The target is a type IV pilin protein from an unclassified Acinetobacter.

Target sequence: MKKSQLRAAQNDLVALSLVFENYYQRNLSYPNVDYADTNALIASTAFPQWSPSKKEIFEFSSAKVNAGKGYELLATAKSSSNLNGCILKITNTNTRTATTSCEGKTSW

Starting antibody Fv, numbered sequentially along each chain: VH: QVQLQQSGPGLVKPSQTLSLTCGISGDSITANYVYWNWLRQSPSRGLEWLGRTYYSGSWSNDYAVSMKSRITINPDTSRNQFSLQLNSVTPEDTAVYYCARQGVIDPIDGKIALDVWGRGTLVTVSS VL: QSVLTQPPSASGTPGQRVTISCSGSSSDPRYADLNWYQQVPGKPPKLLIYYDDKRASGVSDRFSGSKSGTSASLAISGLQSEDEADYYCEAYELYLIRLVFGGGTKLTVL

Computed backbone of the complex, before any changes:
């Protein structure tokens, strides 16, 4: 159960990173705004094709880096989940980190 | 125009359960891209976020870590309302409780904020 | 405990410009959006500024927001008596799923 939830969130983050790369191709910048949570990301007209596979386990967010020259994307496990404290991250340089609550892994 | 109507008892005894309800008019509790929040405000703690519920194919909740052992937020789609239950209350739970809608402010950038608030319900926890 | 620090009070006279600061902890400044709320006595908070510097619908252009690093400001120009209220900053904490509020600033119009 935990491994499949982690893989789903990792796949959702990779899919989101590709949507951010597509945004860059169109705009010559990544979004120069933060997207605080999953609804912010889904509601944005900038990313019409992305949605997470399961919202009840992970909350998704993005942070701008260097005024739109980079990004960090996060999948944060909800406090009610059995993965509480798990944060998965991917960056525009394809750095992929995890907190120890993601079953003891520090990268993915 | 979205409005939130709060109801519930204003006095609760220590160790009991605080229970409040927030009715929604002008929007659906299953509205896309909307979170339904509970917050509270007291002189000693200021404004404090407690948790939220939302629908996206299924119901999900987010609770403040400090509250997660005691709090439950339940949606009721048939009545278009959501509730707060806070177990094992103490006098430190005395506060004005607010429900609030967290909705999309700017759909181009997907900006979301607490844009509609209930009037508040003073709940006193006292013997 | 608040991780966002505001001065407890501020004051000005009608027509003046007043600023209210909101600063985060130096140890953990990972906040996505910074919003500002006005709370008139006896009423619930009302959204003024979202995403650092964007005005909510119907909010006067006398209100403006800015953010630099871990510090943010709400500015009120052309101060009016109806601006007397409590003002709260709020941020979403990216590494935790929670909203965090400043302690609030009571603005008095002299």

All structures and binding outcomes here are computed, not measured.

Trial 1. Heavy Y35 hydrogen-bonds to target D37, E59 and the N39 backbone, while heavy V104 rests against target A43. If heavy Y35H/V104A were adopted, would it be worth keeping?

Prediction: Not especially; binding barely changes, and the start remains the running best. H35 hydrogen-bonds only to target N39, and A104 makes no steady contact, suggesting that the lost interactions are dispensable or offset.

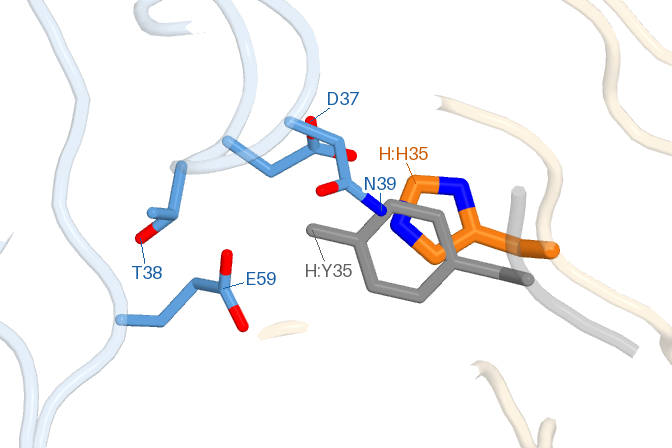
Heavy Y35H beside target D37, N39 and E59, with the old side chain gray, the new orange and the target blue. Throughout, dashed lines are the polar contacts of just the one model drawn; the text follows the consensus of the predictions, so the two can differ.

Trial 2. Light Y92 lies against target A36. Is there any benefit from light Y92W with heavy Y35Q, which again replaces the tyrosine bonded to target D37 and E59?

Prediction: No benefit, no harm, and neither is kept. Q35 touches only target N39, while W92 reaches target D37 and hydrogen-bonds to the A36 backbone. The larger ring may compensate for the lost bonds.

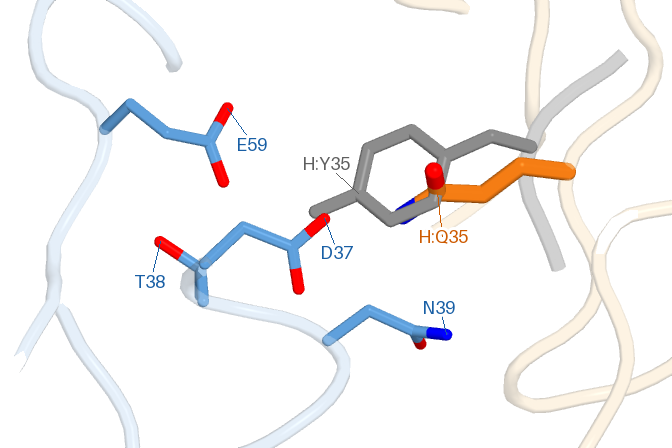
Heavy Y35Q beside target D37, N39 and E59.

Trial 3. Heavy Y33 covers target N39, I42 and A43, and light L94 skims a patch around target A63 and L74. Does heavy Y33N with light L94Y weaken or strengthen the grip?

Prediction: It weakens it. No reliable pose emerges, though asparagine may be too small and polar to cover the target helix, or tyrosine too bulky at light 94.

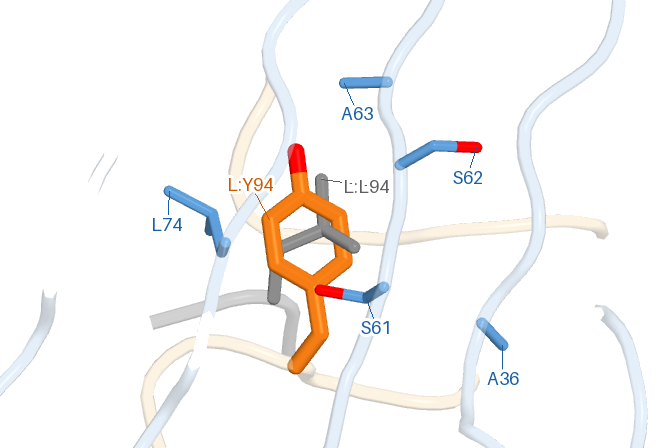
Light L94Y near target A36, S61, A63 and L74.

Trial 4. Consider heavy Y35H/P107Y, replacing the tyrosine at target D37, N39 and E59 and a proline whose backbone bonds to that of target T45. Does it raise, lower or preserve binding?

Prediction: It raises it, making this the running best. H35 hydrogen-bonds to target N39, Y107 keeps the backbone bond and leans on target A43, and heavy D109 meets target V33. Since Y35H brings no gain alongside V104A, the added ring may be what helps, although neither mutation is tested alone.

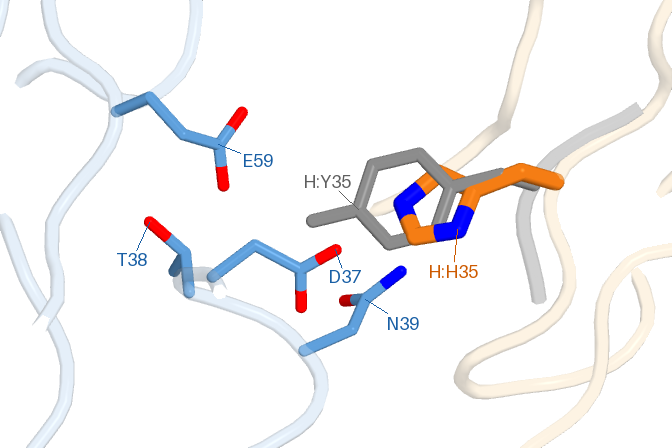
Heavy Y35H with target D37, T38, N39 and E59.

Trial 5. Heavy G110 grazes target Y35 and A40, and heavy I112 target D37 and A40. Light Y51 contacts target V33, and light I97 target E59, T76 and K78. Would heavy G110F/I112E with light Y51I/I97Y be worth keeping?

Prediction: No, binding declines sharply, and the antibody cannot be placed confidently. Glutamate near target D37 could be repelled, and the new rings could crowd the interface.

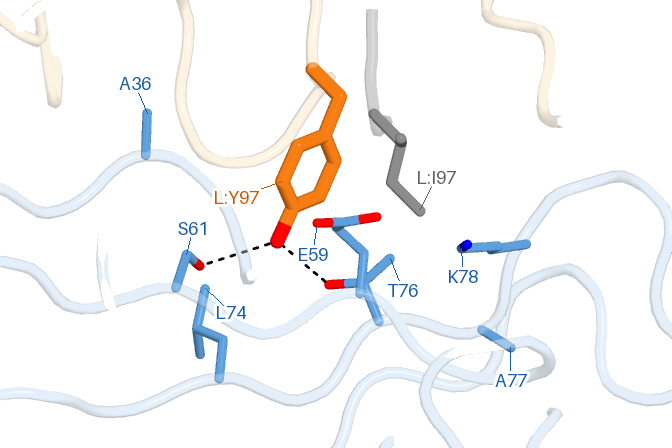
Light I97Y near target E59, T76 and K78.

Trial 6. Heavy V34 brushes target N39, and light Y92 sits against target A36. Does any benefit come from heavy V34A with light Y92F?

Prediction: None; the pair is a major liability. There is no dependable pose to explain why, but shrinking the valine might unsettle its contact-making neighbours, heavy Y33 and H35.

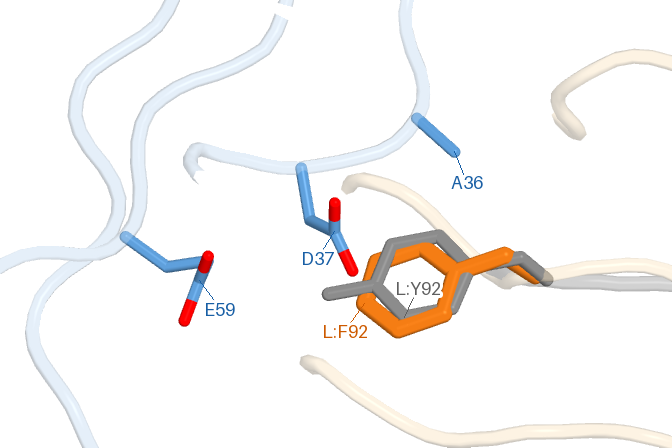
Light Y92F near target A36, D37 and E59.

Trial 7. Heavy Y33, H35 and Y107 together line target N39, I42, A43 and T45, while light Y92 meets target A36. Does heavy Y33Q/H35S/Y107N with light Y92H weaken or strengthen the grip?

Prediction: It weakens it greatly, leaving the pose uncertain. Smaller polar side chains probably give up too much coverage of the target helix.

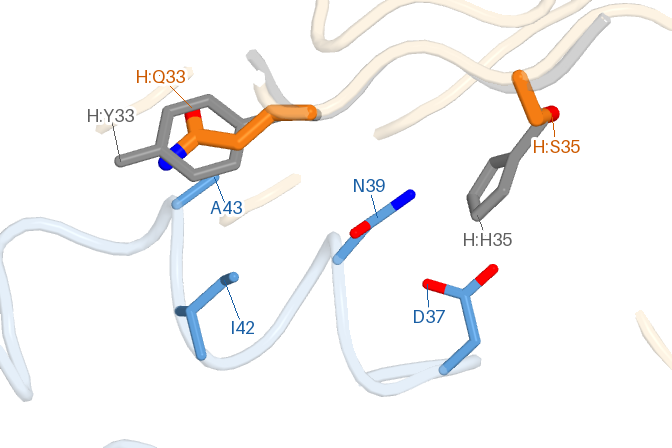
Heavy Y33Q/H35S near target D37, N39, I42 and A43.

Trial 8. Consider heavy G57D/K111F with light Y92F/L96R. Of the old residues, only light Y92 has a steady contact in the running best, with target A36. Does binding rise, fall or hold?

Prediction: It rises, and all four mutations join the running best. D57 forms a salt bridge with target K55, F111 covers target V33, F92 stays on target A36, and R96 finds no steady partner. Heavy I108 and D109 gain backbone hydrogen bonds, although heavy Y107 leaves target A43 and heavy D109 leaves target V33. Charge pairing and hydrophobic contact plausibly contribute. Y92F is tolerated here, casting suspicion on heavy V34A in trial 6.

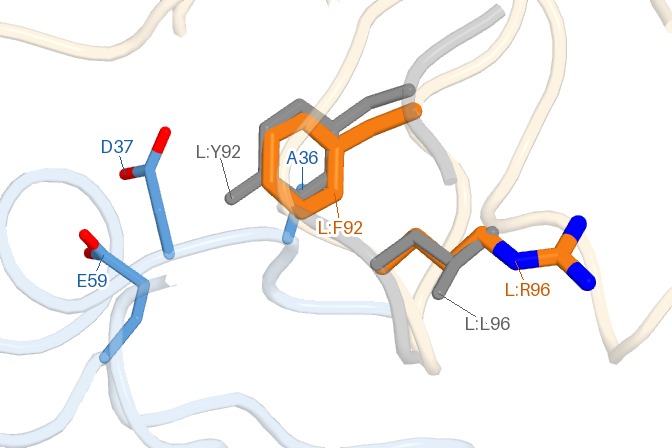
Light Y92F/L96R with target A36, D37 and E59.

Trial 9. Light Y31 grazes target D34. Light D33 hydrogen-bonds with that residue despite their like charges, and forms a salt bridge with target K64. Is there any benefit from light Y31H/D33L?

Prediction: None; binding is far weaker. H31 still grazes target D34, but L33 trades the polar network for contact with target A36, and heavy H35 and D109 lose hydrogen bonds. The aspartate's interactions seem to outweigh its repulsion.

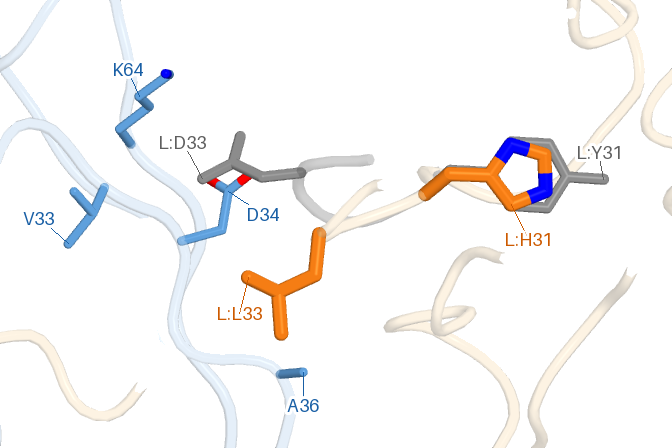
Light Y31H/D33L near target D34, A36 and K64.

Trial 10. Heavy D57 pairs with target K55 and light F92 touches target A36, while heavy N32 and light A56 lack steady contacts. Does heavy N32K/D57S with light A56P/F92R loosen or tighten the grip?

Prediction: It loosens it greatly. S57 scarcely reaches target K55, R92 remains on target A36, and K32 and P56 stay unengaged. Light Y51 and D52 also lose target V33 and K64, respectively. The broken salt bridges are a likely cost.

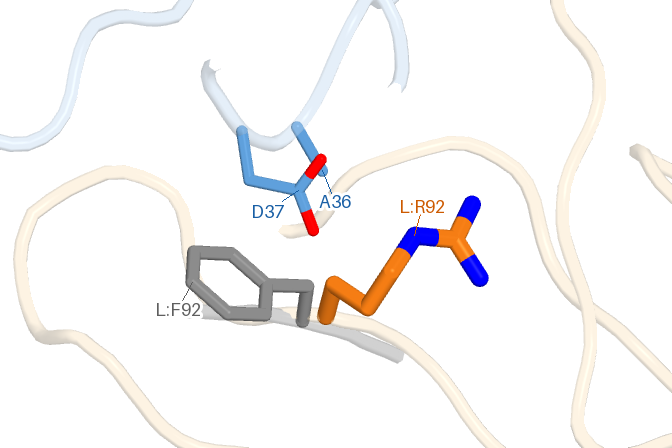
Light F92R beside target A36 and D37.

Trial 11. Consider heavy Q102N/A113V, at CDR-H3 positions with no steady target contact. Does it raise, lower or preserve binding?

Prediction: It raises it, and both mutations enter the running best. Neither new residue engages the target. The heavy Y33 backbone gains a hydrogen bond to target N39, while that of heavy D109 loses one to target S44. These contacts do not explain the gain; better support for the loop is one possibility.

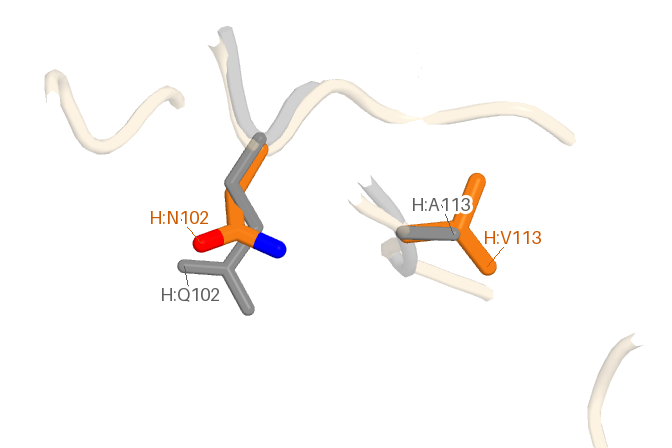
Heavy Q102N/A113V, with no target residue close enough to draw.

Trial 12. Heavy I108 bonds through its backbone to target S44 and T45, and light R30 forms a salt bridge with target E72. Would heavy I108L with light R30N be worth adopting?

Prediction: No, binding drops steeply. L108 retains only the bond to target S44, and N30 has no steady partner. Neutral asparagine cannot replace the charge pair, and leucine's different branching may shift the backbone.

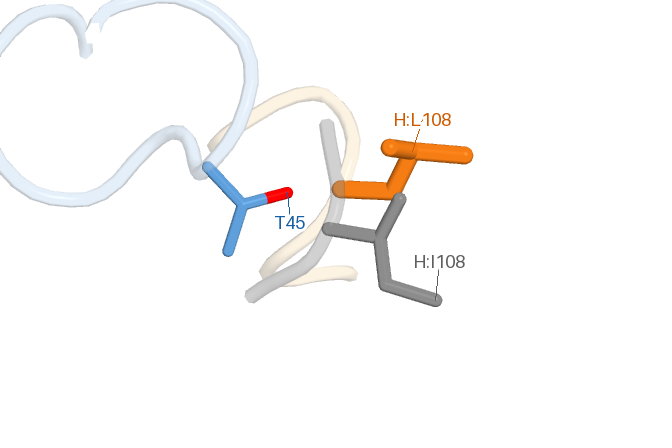
Heavy I108L beside target T45.

Trial 13. Heavy Y33 covers target N39, I42 and A43, and heavy S56 hydrogen-bonds to target K55. Heavy S60 brushes target K78, as light L94 does the patch around target L74. Is there any benefit from heavy Y33L/S56N/S60R with light L94F?

Prediction: None; the set is a severe liability and yields no trustworthy pose. Possible causes include the lost ring at heavy 33, arginine's charge near target K78, and crowding at light 94.

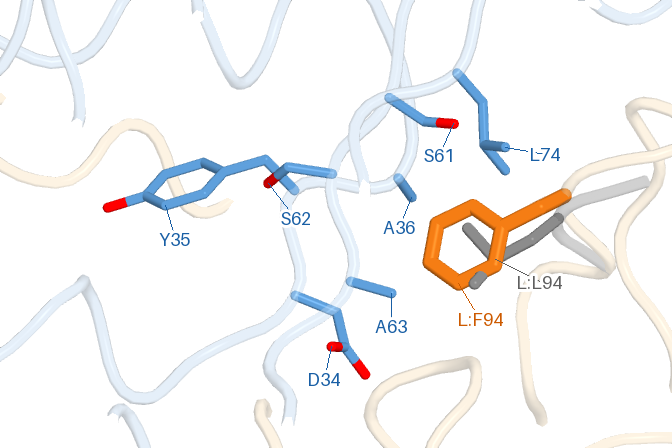
Light L94F, laid onto the earlier design's pose, near target A36, S61, A63 and L74.

Trial 14. Consider light A32V/L94Y. A32 lightly touches target D34 and A36, and L94 skims target A36, S61, A63, L74 and T76. Does binding rise, fall or hold?

Prediction: It falls a long way, with no reliable placement. Both side chains grow where room may be scarce. Every trial with a ring at light 94 fares worse, though always alongside other mutations.

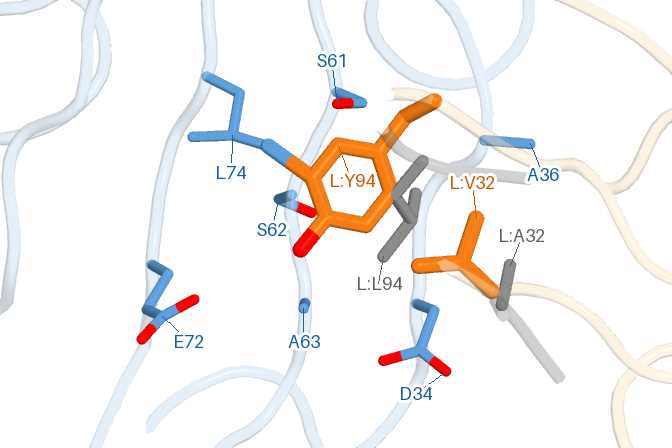
Light A32V/L94Y near target D34, A36, A63 and L74.

The overall best comes from trial 11 and carries heavy Y35H/G57D/Q102N/P107Y/K111F/A113V with light Y92F/L96R. It has a confidently modelled interface and is predicted to bind far better than the start.

Final sequence: VH: QVQLQQSGPGLVKPSQTLSLTCGISGDSITANYVHWNWLRQSPSRGLEWLGRTYYSDSWSNDYAVSMKSRITINPDTSRNQFSLQLNSVTPEDTAVYYCARNGVIDYIDGFIVLDVWGRGTLVTVSS VL: QSVLTQPPSASGTPGQRVTISCSGSSSDPRYADLNWYQQVPGKPPKLLIYYDDKRASGVSDRFSGSKSGTSASLAISGLQSEDEADYYCEAFELYRIRLVFGGGTKLTVL

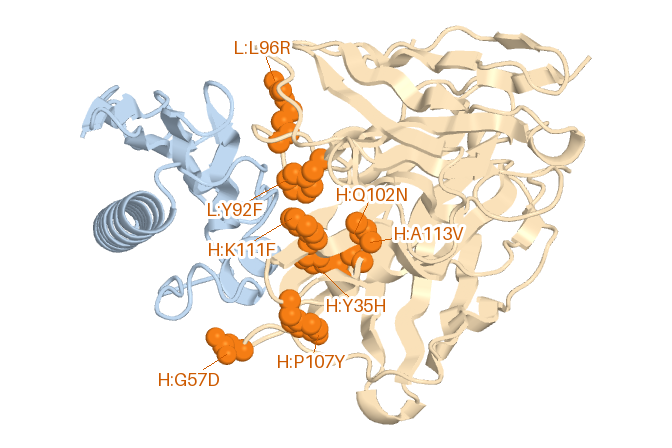
The final complex, with the target pale blue, the binder pale orange and the changed side chains as orange spheres.

What does this target want from a binder?

The predictions favor rings against the target helix around N39, supplied by heavy Y33 and H35, and backbone hydrogen bonds from heavy Y107 and I108 to the target S44–T45 loop. They favor aromatic or aliphatic cover elsewhere: heavy F111 and light Y51 on target V33, light F92 on target A36, heavy I112 on target A40, and light Y95 and I97 on the target strand bearing L74 and T76.

Complementary charges complete the modelled interface. Heavy R52 meets target D37 and E59, heavy D57 target K55, heavy D62 target K78, light R30 target E72, and light D33 and D52 target K64.

With the caution that mutations always come in groups here, the predictions argue against breaking salt bridges, removing the ring at heavy 33, shrinking heavy V34, placing an acid at heavy 112 or putting an aromatic residue at light 94.